Student: The target is a carboxypeptidase-like regulatory domain-containing protein from Flavobacterium, possibly a single domain of it: MKNFLIALFLGLSAIVYSQNNLKGNVSNINKEKIKGVLVAIPELHKETTTDEFGNFKFDKLASGSFSIIFSHPNYDGYTSIVVLNKKENSYDVVLLEEHTKK

The starting binder is a nanobody, numbered sequentially along its chain: QVQLVESGGGLVQAGGSLRLSCAASGRTSGIDMTAWFRQAPGKEREFVAAVNRYGSIQYADSVKGRFTISRDNAKNTVFLQMNSLKPEDTAVYYCAAIVIDKTGGRYSYSFYWGQGTQVTVSS

Co-folded model of the target and the binder:
Amino acid sequence: MKNFLIALFLGLSAIVYSQNNLKGNVSNINKEKIKGVLVAIPELHKETTTDEFGNFKFDKLASGSFSIIFSHPNYDGYTSIVVLNKKENSYDVVLLEEHTKK
Amino acid sequence: QVQLVESGGGLVQAGGSLRLSCAASGRTSGIDMTAWFRQAPGKEREFVAAVNRYGSIQYADSVKGRFTISRDNAKNTVFLQMNSLKPEDTAVYYCAAIVIDKTGGRYSYSFYWGQGTQVTVSS
């Protein structure tokens, strides 16, 4: 009941302002593209993964500033804030290999 | 689990300054980003400032040049120095932390919030 009402309310707000697309590319320090990176925007309950060319995309996001999380078993996690304030937004990331932290 | 406790809020005249603290306890070594958000009555929560574990810092446009985020790793504490305060800065300020975990060969994440601290800026 409460979750349904919360989701319905947020959905209405998202429909009014959900015209932002976000795309980007994930690579390592050697400029190699990383497939299979989980990309998450927890405030919007949106997730995707990078393709064979390291690309990810979200369509029809709400406007605002949100957390964006990048995770992959072989790389250090990375979290930042992405600003979605125009129709097309871009965010490219370089991930560090986990072994470099040991 | 991570617990976050904000402090340093209060009542201040416009043009004044406050310094907020966000003290983290528990499994703090996994924190990937600490951020400040704020929520004024009748408005949606909005981003204010963040620092990630690599030292990358971001600010909302509305606070750039007036607010400064900083981190004391020895105390597991993140600060928000708020200068040149305006009545529109009045809100409950929340600290948030993102922890990235790898369990079972896959990364996951958890999002933690503090209880909030009230900041009131009078004209």
């Amino acid at each position: 009941m409460k979750n349904f009402l919360i989701a319905l309310f947020l959905g209405l707000s998202a429909i009014v302002y959900s015209q932002n697309n976000l795309k980007g590319n994930v690579s390592n320090i050697n400029k190699e593209k990383i497939k299979g990176v989980l990309v998450a925007i927890p405030e919007l309950h949106k997730e995707t993964t990078t393709d064979e060319f390291g690309n990810f995309k979200f369509d029809k996001l709400a406007s605002g500033s949100f957390s964006i999380i990048f995770s992959h078993p072989n790389y250090d996690g990375y979290t930042s804030i992405v600003v979605l304030n125009k129709k097309e937004n871009s965010y490219d990331v370089v991930l560090l290999e986990e072994h470099t932290k040991k | 689990q991570v617990q976050l406790v904000e402090s340093g809020g209060g009542l201040v005249q416009a043009g004044g300054s406050l310094r907020l603290s966000c003290a983290a306890s528990g499994r703090t070594s996994g924190i990937d980003m600490t951020a400040w958000f704020r929520q004024a009555p009748g408005k949606e929560r909005e981003f204010v400032a963040a620092v990630n574990r690599y030292g990358s810092i971001q600010y909302a446009d509305s606070v750039k040049g007036r607010f400064t985020i900083s981190r004391d790793n020895a105390k597991n504490t993140v600060f928000l120095q708020m200068n040149s305060l305006k009545p529109e800065d009045t809100a409950v300020y929340y600290c948030a932390a993102i922890v990235i975990d790898k369990t079972g060969g896959r990364y996951s994440y958890s999002f933690y919030w503090g209880q909030g601290t009230q900041v009131t800026v009078s004209s």

Where do they meet?

Tutor: Mainly on the target's strands. Binder Asp32, Asn52 and Gln58 hydrogen-bond along target Thr79 to Ile81, while binder Met33, Phe47 and Ala50 gather around target Ile81. The binder's CDR3 loop covers target Ile69 and reaches the helical Pro42 and Glu43. All structures and outcomes here are computed, with no experimental measurement behind them.

Student: Binder Tyr109 lies against target Ala40, Pro42 and Ile69 and hydrogen-bonds to Glu47, while binder Phe111 rests on target Pro42 and Glu43. What do Tyr109Trp and Phe111Ala do together?

Tutor: The variant is far inferior to the start by the score, and no reliable pose emerges. Tryptophan may fit poorly, or alanine may leave target Pro42 uncovered, but the effects cannot be separated.

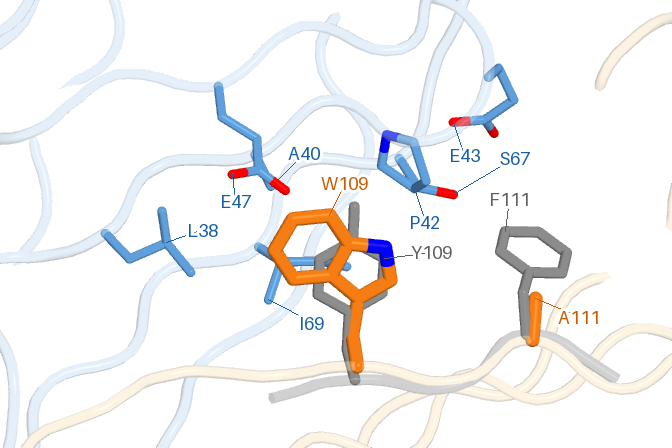
Tyr109Trp and Phe111Ala are overlaid on the earlier pose near target Ala40, Pro42, Glu43 and Glu47, with old side chains gray, new ones orange and target residues blue. In every panel, a dashed line is a polar contact in that particular model; only those that persist from model to model count as bonds in the text.

Student: Binder Ile100 touches target Ile69 and Gly77. How about Ile100Trp, with Phe111Leu at the Pro42 contact?

Tutor: It underperforms heavily in silico. The binder cannot be placed with confidence. Tryptophan might crowd the strand surface, though either replacement could be responsible.

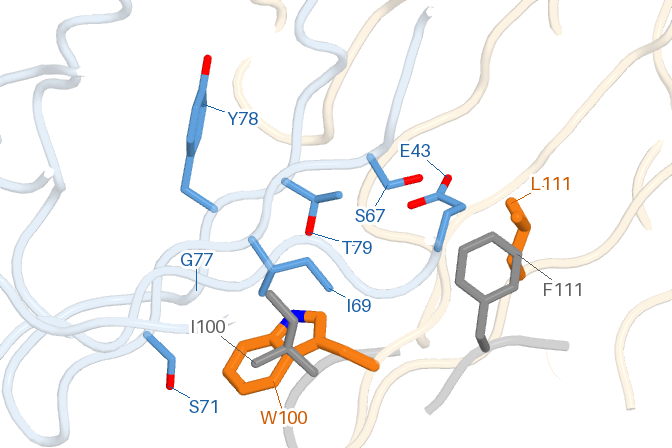
Ile100Trp and Phe111Leu appear with target Glu43, Ile69 and Gly77.

Student: And Phe111Lys alone, replacing the ring beside target Pro42 and Glu43?

Tutor: By the score it is far inferior, again without a dependable pose. Despite the nearby glutamate, a charged side chain is probably a poor cover for proline's nonpolar ring.

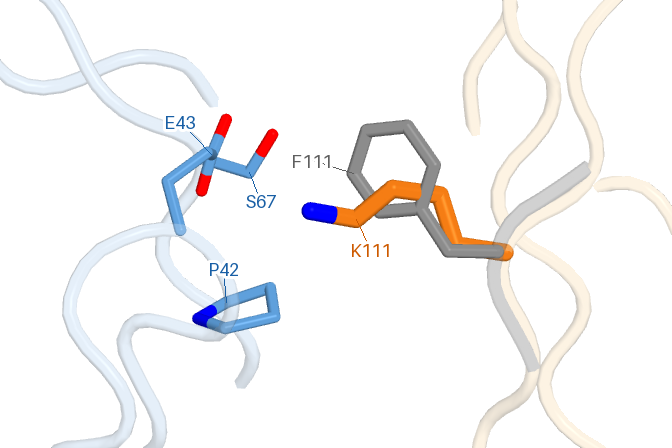
Phe111Lys is overlaid on the earlier pose beside target Pro42, Glu43 and Ser67.

Student: In CDR2, Arg53 forms a salt bridge with target Asp76 but sits near target Lys101. In CDR3, Gly105 grazes target Pro73. What comes of Arg53Tyr with Gly105Lys?

Tutor: This variant outperforms the start in silico and becomes the incumbent, the design that further replacements build on. Tyr53 just brushes target His99, Lys105 has no lasting contact, and binder Asp32 gains a salt bridge with target Lys101. Relieving repulsion near that lysine may outweigh the lost Asp76 pairing, although this variant isolates neither replacement.

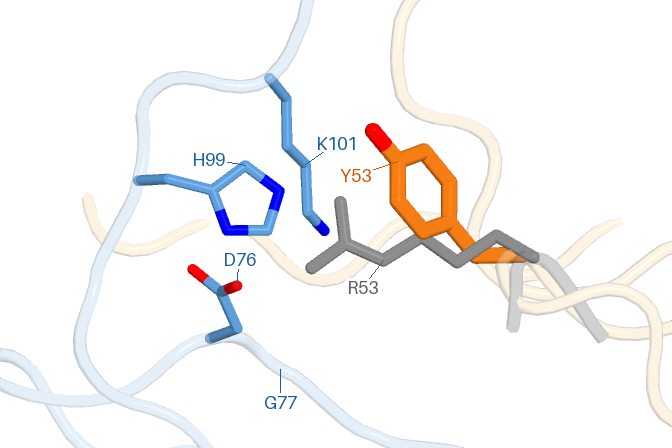
Arg53Tyr is shown with target Asp76, His99 and Lys101.

Student: So Asp32, in CDR1, now pairs with target Lys101. What happens with Asp32Ile?

Tutor: The result is far inferior to the incumbent by the score. No trustworthy pose is found. Isoleucine can form neither a salt bridge nor side-chain hydrogen bonds, which this polar spot seems to need.

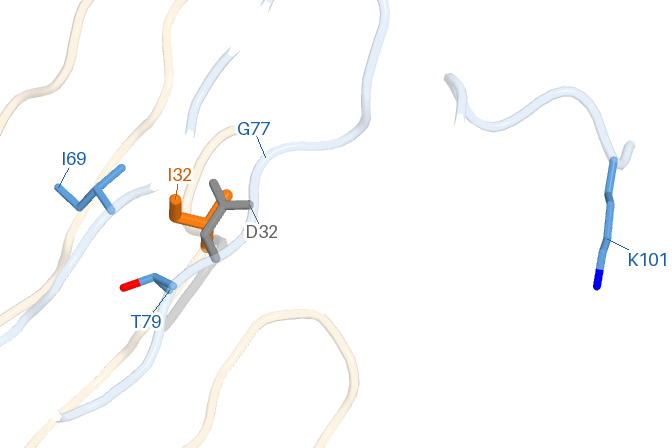
Asp32Ile appears beside target Gly77, Thr79 and Lys101.

Student: Binder Phe111 still rests on target Pro42 and Glu43. What about Phe111Val?

Tutor: It is superior by the score and is carried forward. Val111 keeps the Pro42 contact without Glu43, and binder Lys102 loses a hydrogen bond to the backbone of target Tyr75. A compact nonpolar group may cover the proline well enough, without lysine's charge, though the contacts alone do not explain the gain. Alanine and leucine each came with a second replacement, so their own effects remain unknown.

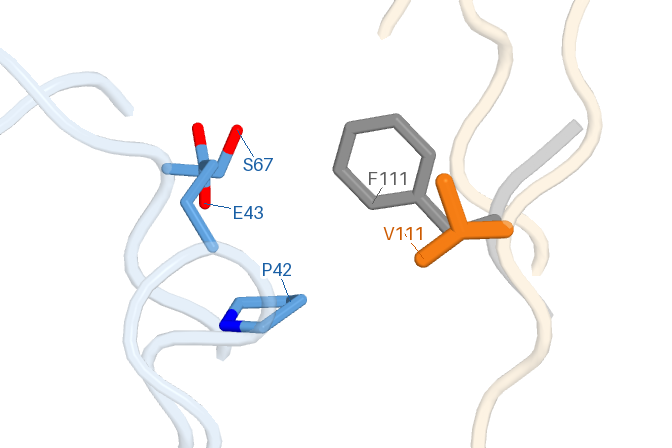
Phe111Val is drawn with target Pro42, Glu43 and Ser67.

Student: Ile98, in CDR3, sits against target Ile69 and Thr79. How does Ile98Phe fare?

Tutor: It outperforms the incumbent in silico and takes its place. Phe98 retains target Thr79 and touches Ser67 instead of Ile69. The broad ring plausibly spans these strands better.

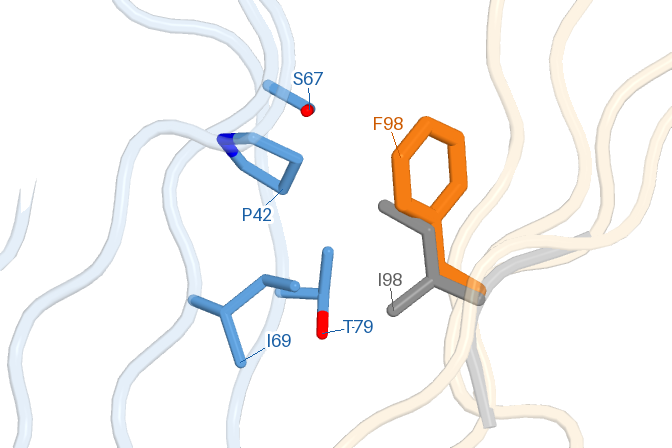
Ile98Phe appears among target Ser67, Ile69 and Thr79.

Student: In this incumbent, binder Tyr53 leans on target Lys101 and hydrogen-bonds to the backbone of target Lys102. Binder Val99 has no stable contact. What of Tyr53Arg with Val99Ala?

Tutor: That pair underperforms by a wide margin in silico. The pose shifts, Arg53 bonds to the backbone of target Gly77, and Ala99 finds no steady partner. Binder Asp32, Ala50 and Phe98 lose their packing against target Tyr78, Ile81 and Thr79, respectively. Restored positive charge near target Lys101 may be the cause, but Val99 could also support the loop's shape.

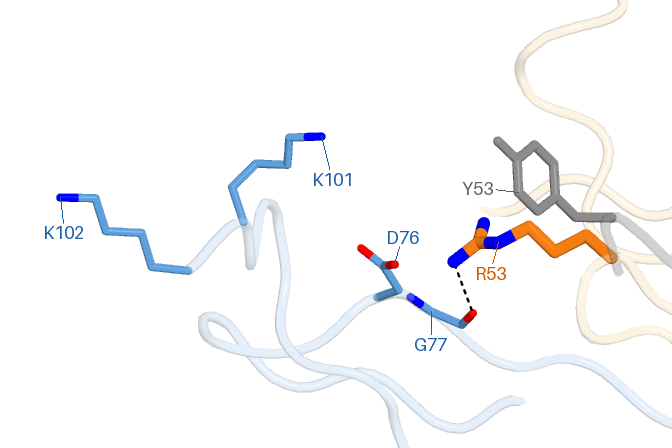
Tyr53Arg is shown with target Asp76, Gly77, Lys101 and Lys102.

Student: Tyr107, in CDR3, now lies against target Leu38. What does Tyr107Asp do?

Tutor: By the score, it is much inferior. Asp107 touches and hydrogen-bonds to target Ser71, but the binder moves, and its Asp32 loses contact with target Tyr78 and its hydrogen bonds to Thr79. The ring probably helps hold a pose that a small charged group cannot.

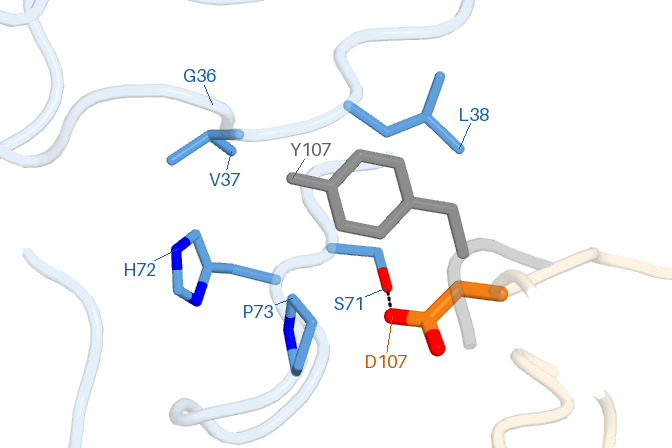
Tyr107Asp appears near target Leu38, Ser71 and Pro73.

Student: Tyr53Phe removes the hydroxyl from the residue contacting target Lys101 and Lys102. Does that matter?

Tutor: The variant is level by the score, so the incumbent stays. Phe53 still leans on target Lys101 but loses the backbone hydrogen bond. Binder Lys102 gains one to the backbone of target His72, and binder Tyr107 reaches target Ser71. The hydroxyl seems dispensable, or these contacts compensate.

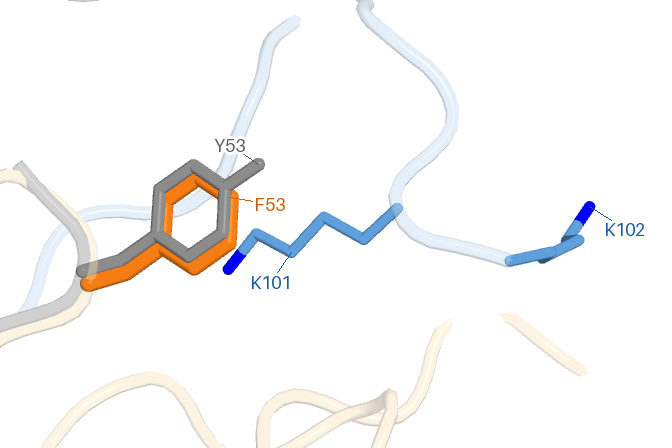
Tyr53Phe is drawn beside target Lys101 and Lys102.

Student: Asn52, in CDR2, hydrogen-bonds to target Tyr78 and the Thr79 backbone, and binder Phe98 covers target Ser67 and Thr79. How do Asn52Leu and Phe98Gly fare together?

Tutor: They underperform severely in silico, leaving the pose uncertain. Leucine cannot supply asparagine's hydrogen bonds, and glycine removes the ring while loosening the backbone. Either loss could be enough.

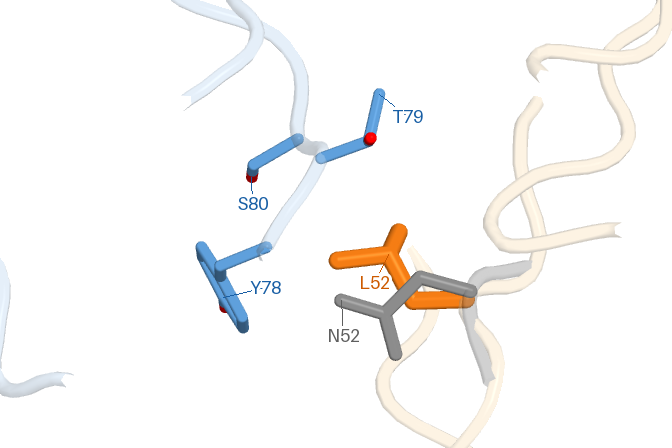
Asn52Leu is overlaid on the earlier pose by target Tyr78, Thr79 and Ser80.

Student: Binder Lys102 only skims target Asp76 and Glu98. What if Lys102Arg accompanies Tyr53Ala, which removes the ring lying on target Lys101?

Tutor: In silico the variant roughly ties, and it is not kept. Ala53 has no steady contact. In a shifted pose, Arg102 touches target Ser71 and Gly77 and hydrogen-bonds to Thr79 and the backbones of Phe70 and Tyr78. Binder Phe47 and Tyr54 gain contacts too, but binder Asp32 loses its packing on target Tyr78 and Thr79 and its bond to the Thr79 backbone. Gains and losses apparently cancel.

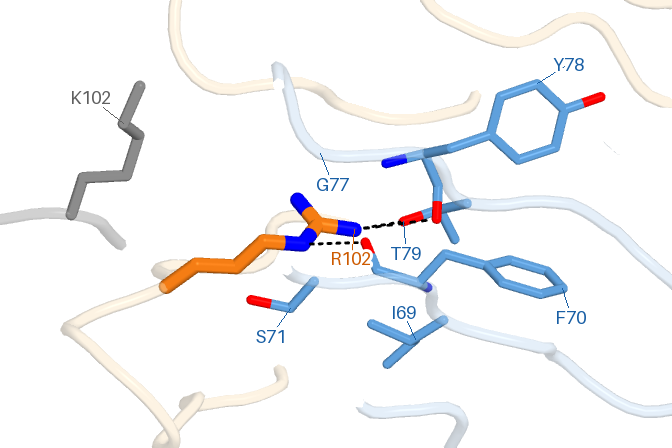
Lys102Arg appears with target Phe70, Ser71, Tyr78 and Thr79, with the old binder overlaid on the new pose.

Student: Gln58, in CDR2, hydrogen-bonds to target Ser80 and the backbone of Ile81, and also lies against Ile81. What about Gln58Val?

Tutor: It is comparable by the score, and Gln58 stays. Val58 only grazes target Ser80, Ile81 and Val83. The binder resettles, losing Asp32's hydrogen bonds to target Thr79 but gaining contacts that include a bond from binder Asp61 to target Asn85. Those gains may mask the cost of losing glutamine.

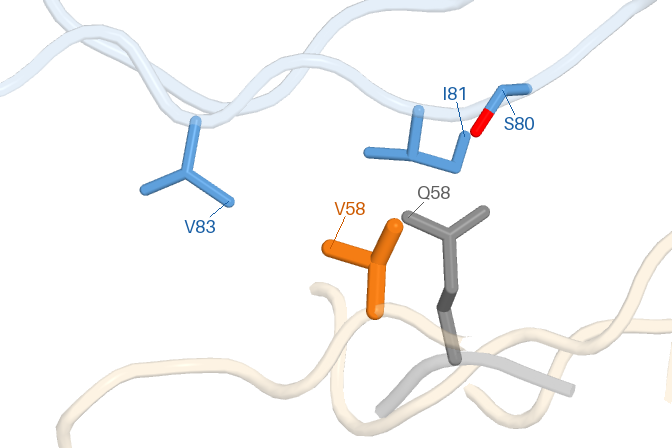
Gln58Val is shown with target Ser80, Ile81 and Val83.

Student: Binder Ser56 lightly touches target Tyr78. How does Ser56Thr do alongside Tyr53Gln, at the contact with target Lys101 and Lys102?

Tutor: Performance in silico is essentially unchanged, so neither is adopted. Gln53 bonds to the backbone of target Gly77, Thr56 remains at the fringe of target Tyr78, and binder Tyr107 picks up target Ser71. Position 53 seems to accept quite different uncharged residues.

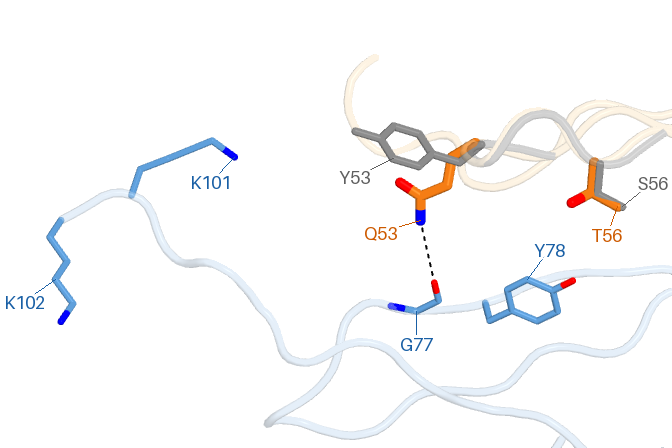
Tyr53Gln and Ser56Thr appear with target Gly77, Tyr78, Lys101 and Lys102.

Student: Neighboring binder Tyr54 nestles against target Tyr78 and Leu96. What follows from Tyr54Lys?

Tutor: The variant is markedly inferior by the score. Lys54 touches the same residues, so the contacts do not explain it. Presumably an aromatic ring suits this largely nonpolar patch better than a flexible cation, especially with target Lys101 nearby.

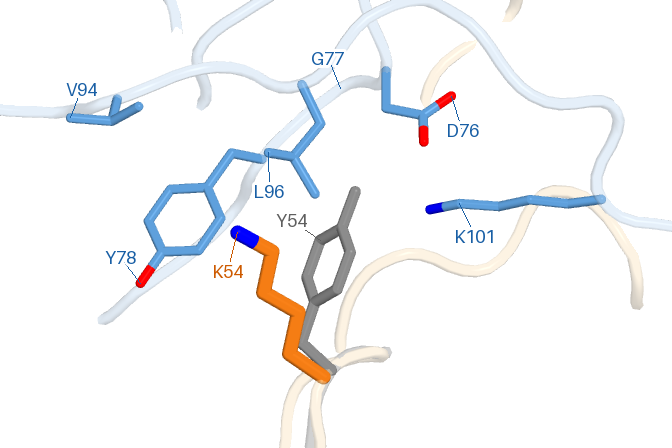
Tyr54Lys is drawn among target Tyr78, Leu96 and Lys101.

Student: Binder Lys105 has no consistent partner, while Tyr107 rests on target Leu38. What about Lys105Arg with Tyr107Thr?

Tutor: In silico, they underperform greatly. Neither new residue holds a contact, and the pose moves, separating binder Ala50 from target Ile81 and binder Val111 from target Pro42. Given Tyr107Asp, losing the ring is the likelier cause, though it is not isolated here.

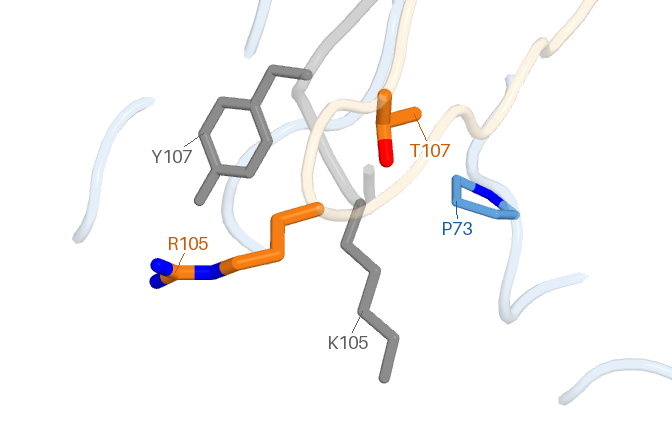
Tyr107Thr and Lys105Arg appear near target Pro73, with the old binder overlaid on the new pose.

Student: And Lys105Gly alone, returning that unengaged lysine to the starting residue?

Tutor: It is on a par by the score, and the incumbent stands. Gly105 makes no stable contact either. This suggests that the earlier gain from Arg53Tyr with Gly105Lys comes mainly from position 53.

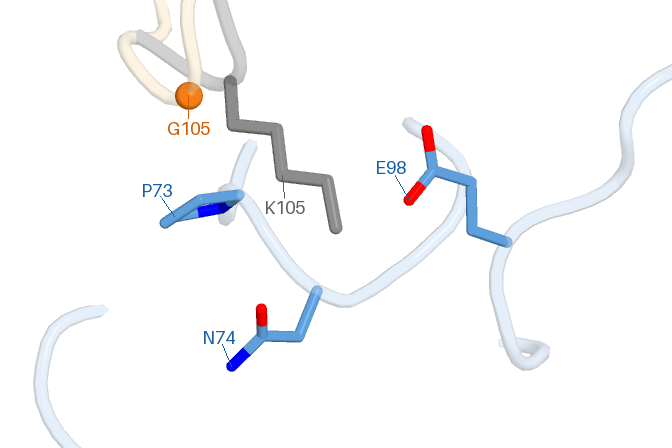
Lys105Gly is shown with target Pro73, Asn74 and Glu98.

Student: Which design is best overall?

Tutor: The incumbent carrying Arg53Tyr, Ile98Phe, Gly105Lys and Phe111Val. It is far superior to the start by the score, with a confidently predicted interface. Its sequence is: QVQLVESGGGLVQAGGSLRLSCAASGRTSGIDMTAWFRQAPGKEREFVAAVNYYGSIQYADSVKGRFTISRDNAKNTVFLQMNSLKPEDTAVYYCAAFVIDKTGKRYSYSVYWGQGTQVTVSS

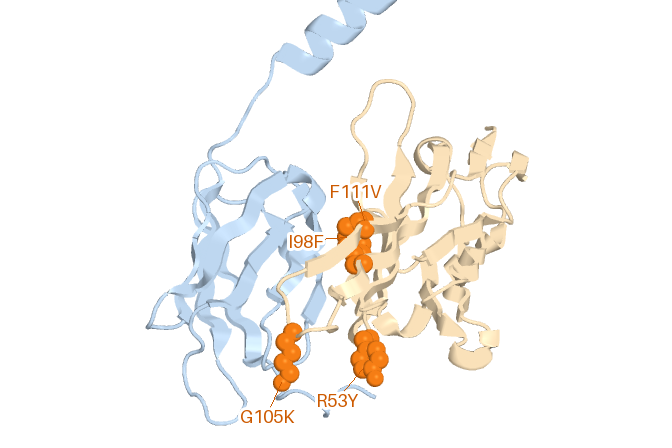
The whole final complex has the target in pale blue and the binder in pale orange, with side chains that differ from the start as orange spheres.

Student: What does this target want from a binder?

Tutor: The predictions favor polar partners along target Tyr78 to Ile81, flanked by nonpolar packing. Binder Asp32 hydrogen-bonds to target Thr79 and pairs with Lys101. Binder Asn52 and Gln58 add backbone bonds, although Gln58 can be traded for other contacts. Binder Met33, Phe47 and Ala50 cover target Ile81, but no variant tests them.

Aromatic rings are favored at binder position 54 against target Tyr78 and Leu96, at 98 against target Ser67 and Thr79, and at 107 against target Leu38. Binder Ile100 and Tyr109 cover target Ile69, and compact, nonpolar Val111 suits target Pro42. Binder position 53 tolerates several uncharged residues, and 105 takes lysine or glycine.

The predictions disfavor lysine at binder positions 54 and 111, probably arginine at 53, a nonpolar substitute for Asp32, and small polar residues at 107. New contacts need weighing against the whole interface, since a shift in pose can cost as much as they add, or more.